Scientist: The surface this binder covers on methyltransferase-like protein 23 is an exposed strand with helices and loops around it. The binder is an 86-residue miniprotein.

The target sequence is: MYVWPCAVVLAQYLWFHRRSLPGKAILEIGAGTSLPGIIAAKCGAEVILSDSSELPHSLEICWQSCQMNNLPKVHVVGLTWGHVSQDLLALPPQDIILASDVFFEPEDFEDILTTVYFLMQKNPKVQLWSTYQIRK

The starting design is: RFRFIFTKEDSVFLFRLTSKSITFFINGKTIEIYEEDGKVKVKVSDDDDDDVEVDIDEDDDDGNRRVKVKLRFPNDPDAVLELIIN

The two are predicted to dock like this:
């Protein structure tokens, strides 16, 4: 049996803090399976799921996951890490950024942190909540 | 601004980043690294001694400040985390 440990750990962390989530603006980057964002939305957060704009199949999976979980208010947008796109510029300020299992290569660190830093300019109190696992 | 290297394969940890701090949740410990009064400080959640060894190396080379924070876990020696802050 295979488990998605980064996503599960982040989802558990969200659950631990579920009392603070209602009304929070939460963006998940590199959403993949979307489990953390879905949990956050079920806890009452205002969630946006995102993955690379160059991966329309991944974005479709995010959208389908929201439909299967009866979360019609969750938006899915294309955001490529490290790029300041019009969709990124148009985002409202976020309270929490979620990122599970997104740090694959050293350059991904720089790209992801560039995106996070940009969002910190919109809201200096935004926090990144992330999980990390070394892969071979 | 920062990067870290974590050596334990197949393990998962959580971290939380704010504009002022980074917090790691590793081996049941909460380890907060932050800056206060121009100095990097580390706070570990557990007052029971010391499953975590902390080493801070600050270097300021004419405006090119570099701080290395190394975390070792004596009861889990394969787990070494090094945070580099520029």
């Amino acid at each position: 049996m295979y488990v998605w440990p980064c996503a599960v750990v982040l989802a558990q962390y969200l659950w631990f803090h579920r009392r603070s989530l209602p009304g929070k603006a939460i963006l998940e980057i590199g959403a993949g399976t979307s489990l953390p964002g879905i949990i956050a939305a079920k806890c009452g957060a205002e969630v946006i799921l995102s993955d690379s704009s160059e991966l329309p199949h991944s974005l479709e999976i995010c959208w389908q996951s929201c439909q299967m979980n009866n979360l019609p208010k969750v938006h899915v947008v294309g955001l490529t890490w490290g790029h300041v796109s019009q969709d990124l510029l148009a985002l409202p300020p976020q309270d929490i950024i979620l990122a599970s299992d997104v740090f694959f290569e050293p350059e991904d660190f720089e790209d992801i942190l560039t995106t996070v830093y940009f969002l910190m300019q919109k809201n200096p109190k935004v926090q990144l909540w992330s999980t990390y696992q070394i892969r071979k | 601004r920062f990067r870290f290297i974590f050596t334990k394969e197949d393990s998962v940890f959580l971290f939380r980043l704010t504009s002022k701090s980074i917090t790691f949740f590793i081996n049941g410990k909460t380890i907060e690294i932050y800056e206060e009064d121009g100095k990097v400080k580390v706070k570990v959640s557990d007052d029971d001694d010391d499953d975590v060894e902390v080493d801070i190396d600050e270097d300021d080379d004419d405006g090119n400040r570099r701080v290395k924070v190394k975390l070792r876990f004596p009861n889990d020696p394969d787990a070494v985390l090094e945070l580099i802050i520029n």

How do they fit together?

Colleague: The binder's second strand pairs with the target's, through backbone hydrogen bonds from binder F13, F15 and L17 to target Y132, S130 and L128. Its first strand lies against target F109, L113 and Y132. Every structure here, and every gain, loss or tie, is a computational estimate and not a measurement.

Scientist: Would swapping the starting design for R1T improve binding?

Colleague: Yes, a large improvement is predicted. At the beginning of the first strand, arginine only grazes target Y117, and threonine only grazes target L113. Elsewhere, binder E9 gains contact with target I134 and binder F15 loses target L128. These shifts hardly explain the gain, though a long, charged side chain may be unwelcome beside this hydrophobic helix. R1T becomes the incumbent.

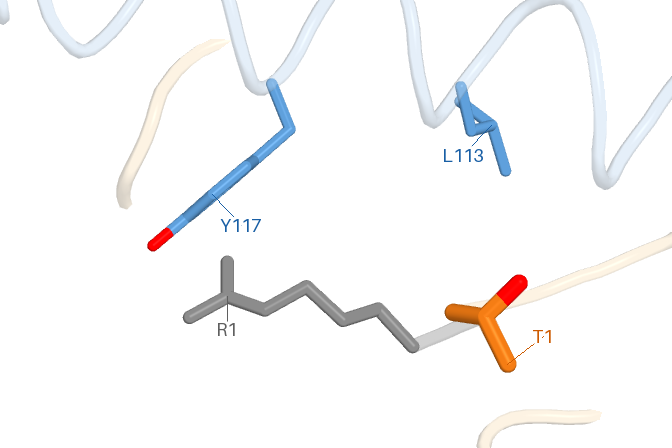
R1T beside target L113 and Y117, with the old side chain gray, the new one orange and target residues blue. Dashes in these pictures mark polar contacts in a single prediction; the discussion ignores those that don't recur across predictions.

Scientist: What is the expected outcome of F15M/F25I, relative to the incumbent?

Colleague: Binding is likely much impaired. In the second strand, M15 keeps the backbone bond to target S130 but loses the ring's packing against target F103 and S130. In the third strand, I25 settles against target Y13, which phenylalanine only brushed. This mutant alone cannot separate the two replacements.

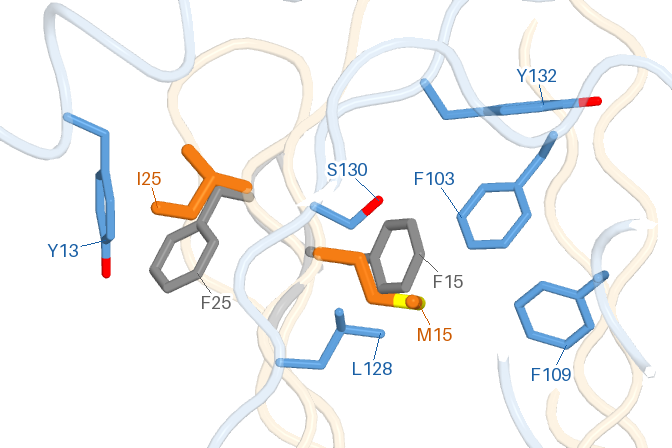
F15M/F25I with target Y13, F103, F109, L128, S130 and Y132.

Scientist: With F15M alone, does the binder become less sticky?

Colleague: Yes, it is predicted to be far less sticky, so F25I is not needed for such a drop. The same side-chain contacts disappear, and binder R3 and F4 lose target F109 and Y132, respectively. New backbone bonds from binder D10 and S11 to target I134 do not compensate. In this design, the rigid ring may help seat the neighboring strand too.

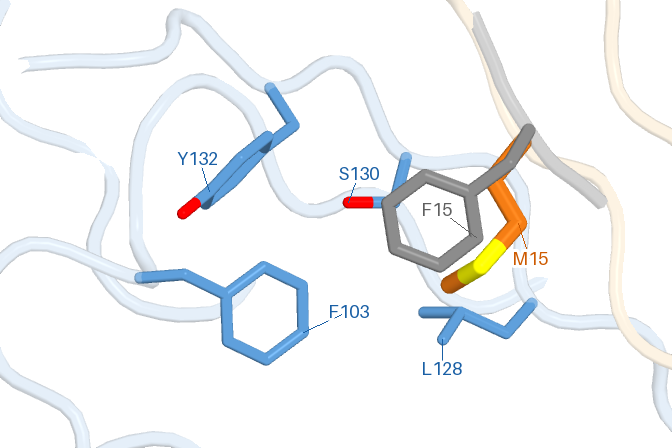
F15M with target F103, L128, S130 and Y132.

Scientist: Is T1S a stronger binder than the incumbent, or a weaker one?

Colleague: A stronger one, by prediction. Serine lacks threonine's methyl group and trades a faint contact with target L113 for a faint one with target Y117. The contacts do not explain the gain, but a small polar residue seems to suit this end. The incumbent now carries S1.

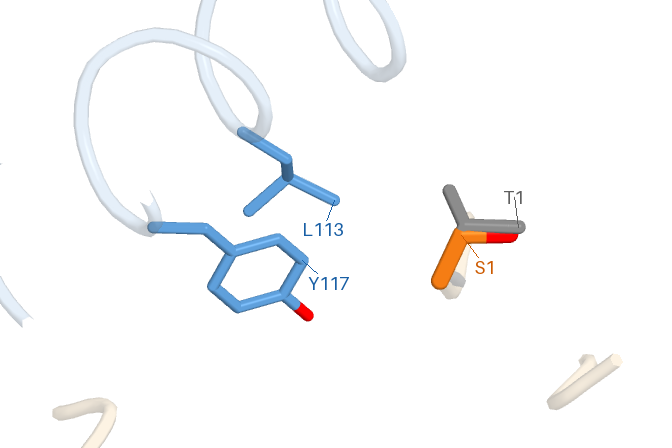
T1S with target L113 and Y117.

Scientist: Does F15L represent an improvement?

Colleague: No, a predicted regression. Leucine keeps both the backbone bond and the side-chain contact with target S130, but no longer reaches target F103. It is hydrophobic, yet may be a poorer fit here than a flat aromatic ring.

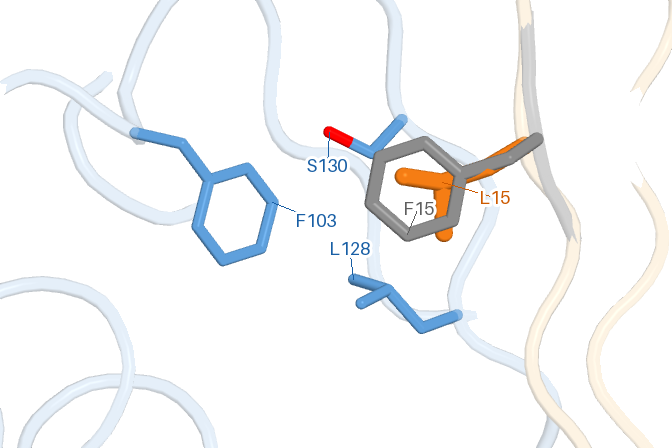
F15L with target F103, L128 and S130.

Scientist: Would replacing the incumbent with L14Q/F15L help?

Colleague: No, a large setback is predicted. In the second strand, Q14 touches target Y13 and T131 just as leucine did, and this time L15 does reach target F103, so that contact is no guarantee. The drop exceeds that of F15L alone, suggesting that a polar amide is a poor substitute for leucine against target Y13.

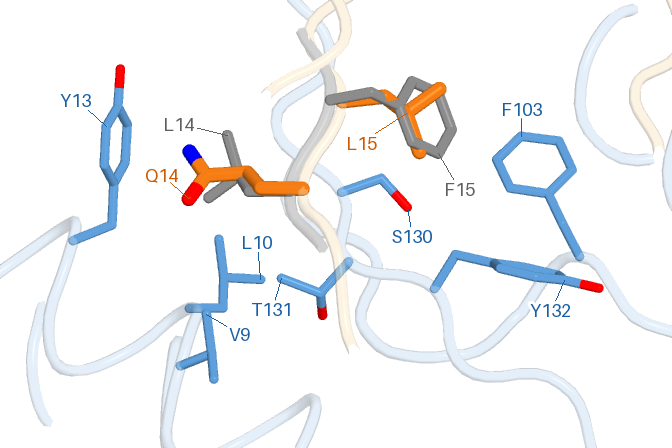
L14Q/F15L with target V9, L10, Y13, F103, S130, T131 and Y132.

Scientist: What should we expect from V12T?

Colleague: Binding is likely comparable to the incumbent's. In the loop before the second strand, threonine keeps valine's contacts with target C6 and V9 and loses target Q133. Their similar branched shapes may explain the tolerance. V12 stays.

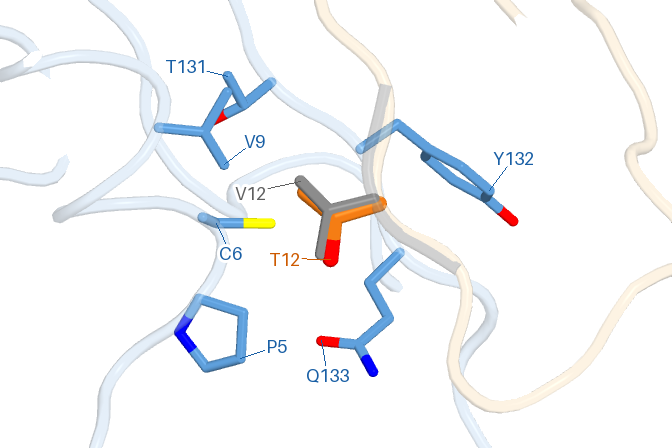
V12T with target P5, C6, V9, T131, Y132 and Q133.

Scientist: Does F15V/L17K make the binder less sticky?

Colleague: Yes, much less sticky in the prediction. Both backbone bonds survive, but V15 trades packing against target F103 and S130 for Y132. Farther along that strand, K17 keeps target M120 but loses side-chain contact with target L128. The binder's first strand also loses contacts with target F109 and L113. A smaller residue at 15 and a charge among hydrophobic neighbors could both contribute.

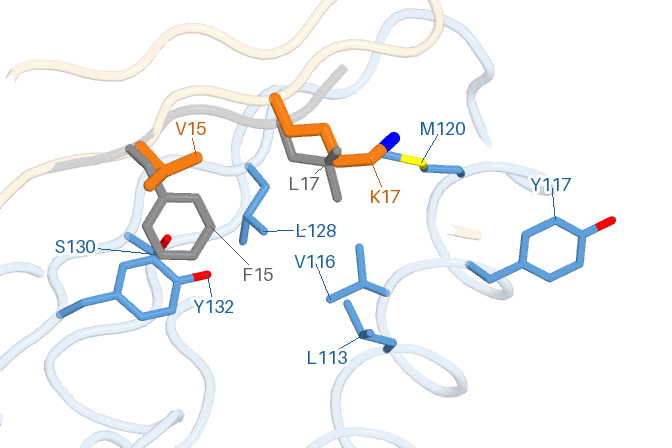
F15V/L17K with target L113, V116, Y117, M120, L128, S130 and Y132.

Scientist: Which describes F6W/R16I, stronger or weaker?

Colleague: Stronger, as modelled. In the first strand, the larger W6 ring keeps target Y132 and adds target I134. In the second, I16 gives up arginine's hydrogen bond to target Y13 and instead rests against that residue and target Q127, while keeping target W129. Broader hydrophobic coverage plausibly helps, though neither replacement can be credited alone. Both join S1 in the incumbent.

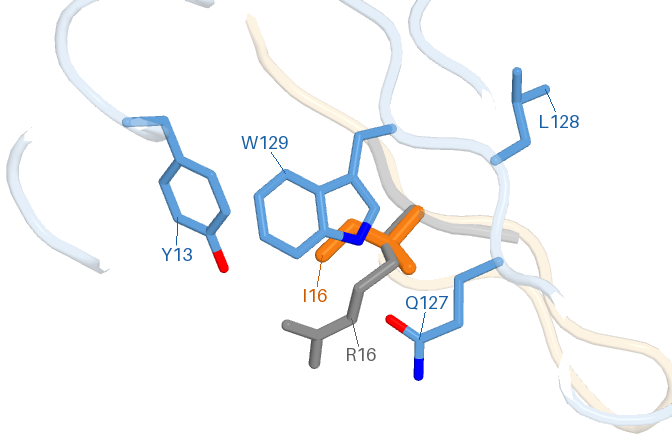
R16I with target Y13, Q127, L128 and W129.

Scientist: Is R3Y an improvement in binding?

Colleague: No, it is predicted to be neither better nor worse. This first-strand position lies against target F109 either way. Arginine's long stem and tyrosine's ring may offer similarly useful surfaces. R3 stays.

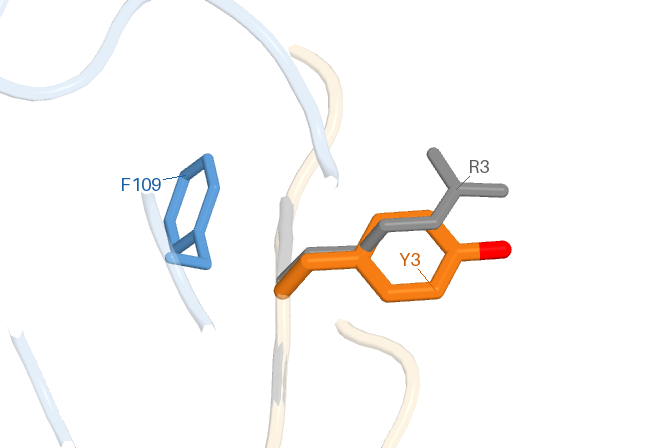
R3Y with target F109.

Scientist: Would switching to F13R improve our hit?

Colleague: No, the prediction is a large setback. At the start of the second strand, arginine keeps the backbone bond and packing with target Y132 and even adds target I134. However, binder F2 loses target L113, and binder R3 and F4 lose target F109. A charged side chain here may unsettle the first strand's hydrophobic contacts.

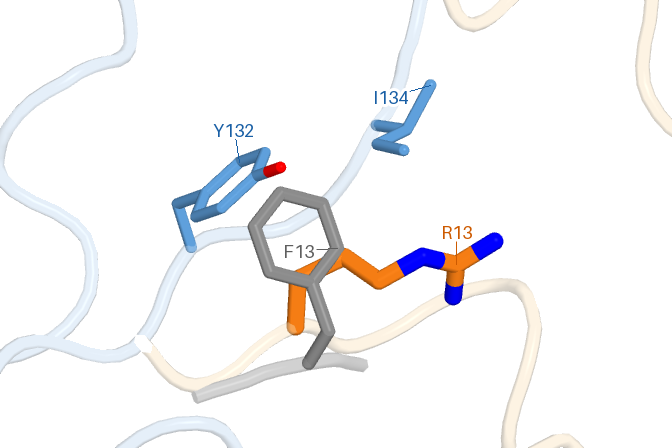
F13R with target Y132 and I134.

Scientist: What is expected of F15M on the present incumbent?

Colleague: Binding is likely comparable, unlike the earlier steep fall. Methionine again loses packing with target F103 and S130 and keeps the backbone bond, but now the other contacts hold. Perhaps S1, W6 and I16, alone or together, make the interface less dependent on the ring. F15 stays.

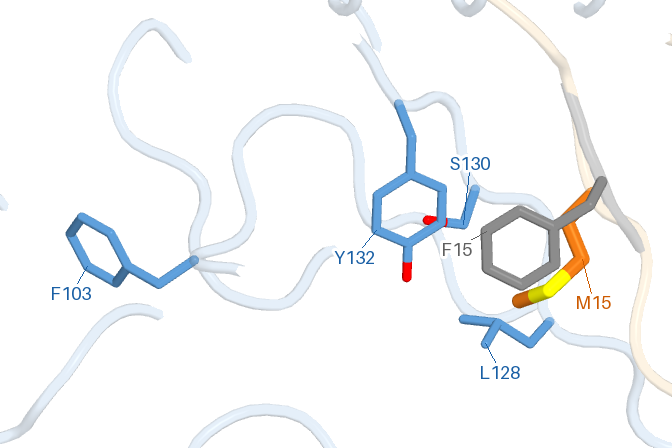
F15M with target F103, L128, S130 and Y132.

Scientist: And does V12T make this incumbent less sticky?

Colleague: No, it is predicted to be about equally sticky. Threonine keeps target C6 and V9, loses packing with target P5, T131 and Q133, and hydrogen-bonds to target Q133 and the backbone of target W4. Those polar gains may simply offset the lost packing, so valine remains.

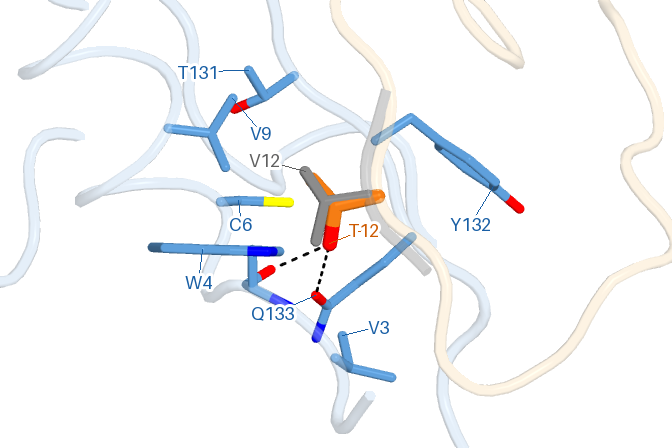
V12T with target V3, W4, C6, V9, T131, Y132 and Q133.

Scientist: Is F15M/F25M stronger or weaker than the incumbent?

Colleague: Neither; its predicted binding is about equivalent. M15 retains target F103 and the backbone bond to target S130, while M25 sits more closely against target Y13 than phenylalanine did. Binder F4 also gains target F103. Since F15M alone is neutral here, F25M appears to add little, and neither is kept.

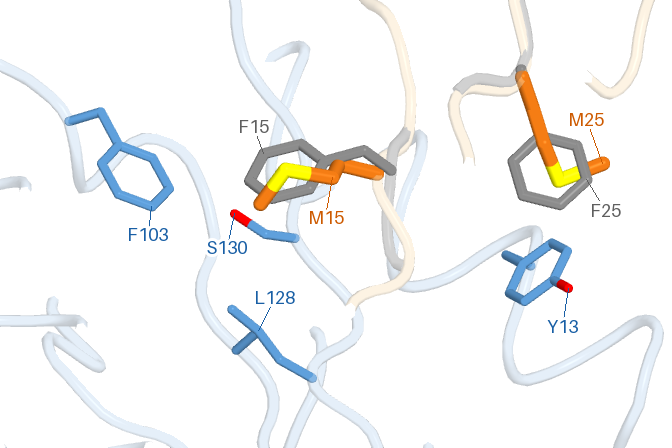
F15M/F25M with target Y13, F103, L128 and S130.

Scientist: Does S19R improve binding?

Colleague: No, it is computed to be about even. In the loop after the second strand, serine only skims target M120 and P124, whereas arginine lies against both. Extra contact at this edge may be worth little, perhaps because ordering a flexible side chain has a cost. S19 stays.

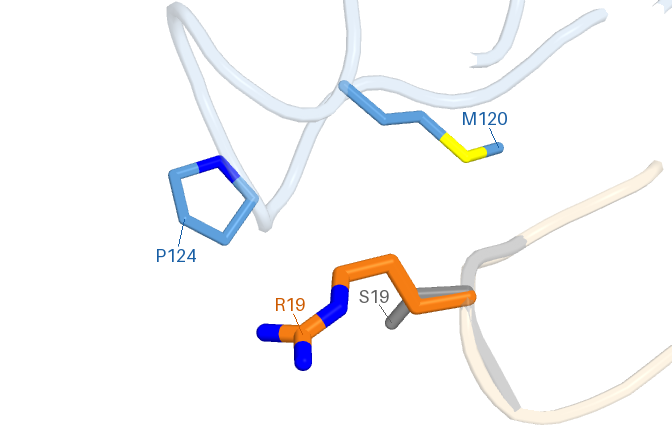
S19R with target M120 and P124.

Scientist: Would trading the incumbent for F13L help?

Colleague: No, it is a lateral change in the prediction. Leucine preserves the backbone bond and packing with target Y132, although binder W6 loses target I134 and binder V12 loses target Q133. Set beside F13R, this suggests that position 13 needs hydrophobic character more than an aromatic ring. F13 stays.

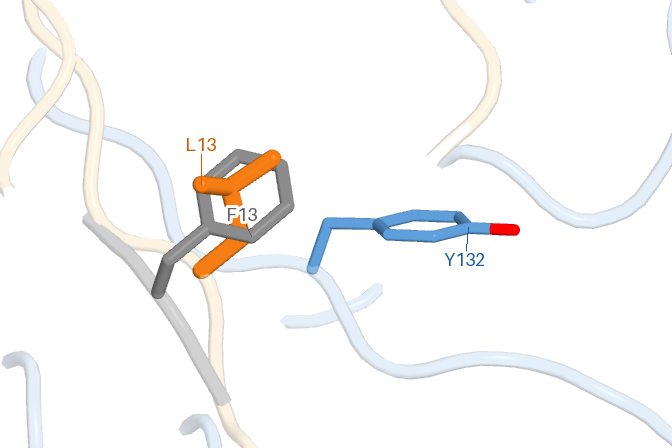
F13L with target Y132.

Scientist: Which design is best overall?

Colleague: The one carrying R1S/F6W/R16I. It is predicted to bind far better than the start, with a confidently modelled interface, though whether it really binds is unknown.

Its sequence is: SFRFIWTKEDSVFLFILTSKSITFFINGKTIEIYEEDGKVKVKVSDDDDDDVEVDIDEDDDDGNRRVKVKLRFPNDPDAVLELIIN

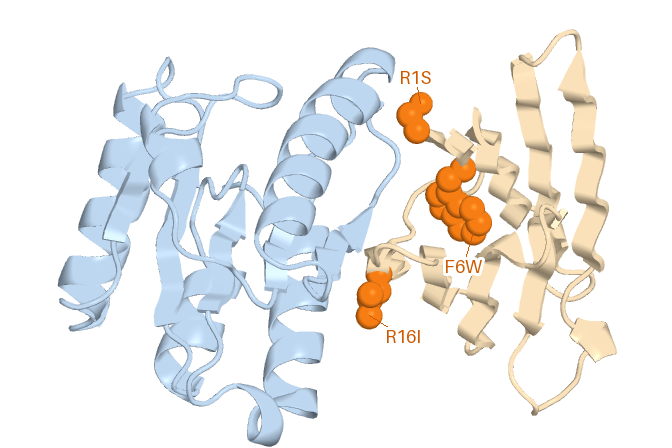
The final complex, with the target pale blue, the binder pale orange and side chains that differ from the start as orange spheres.

Scientist: So what does this target want from a binder?

Colleague: The predictions favor a strand paired with target L128, S130 and Y132 and dressed in hydrophobic side chains. On the binder, that means phenylalanine or leucine at 13, leucine at 14 and 17, and phenylalanine at 15, where methionine is tolerated only in the improved design. They favor W6 and I16 as a pair, covering target I134 and the patch around target Y13 and W129. Binder F2 and F4 should stay against target L113 and F109, with a small polar residue at position 1 and valine or threonine at 12.

The predictions argue against arginine at binder positions 1 and 13, and leucine at 15. Glutamine at 14, valine at 15 and lysine at 17 are also suspect, though each appears only in a double mutant. The replacements at 3, 19 and 25 bring no predicted gain, so added contact alone is no reason to keep a change.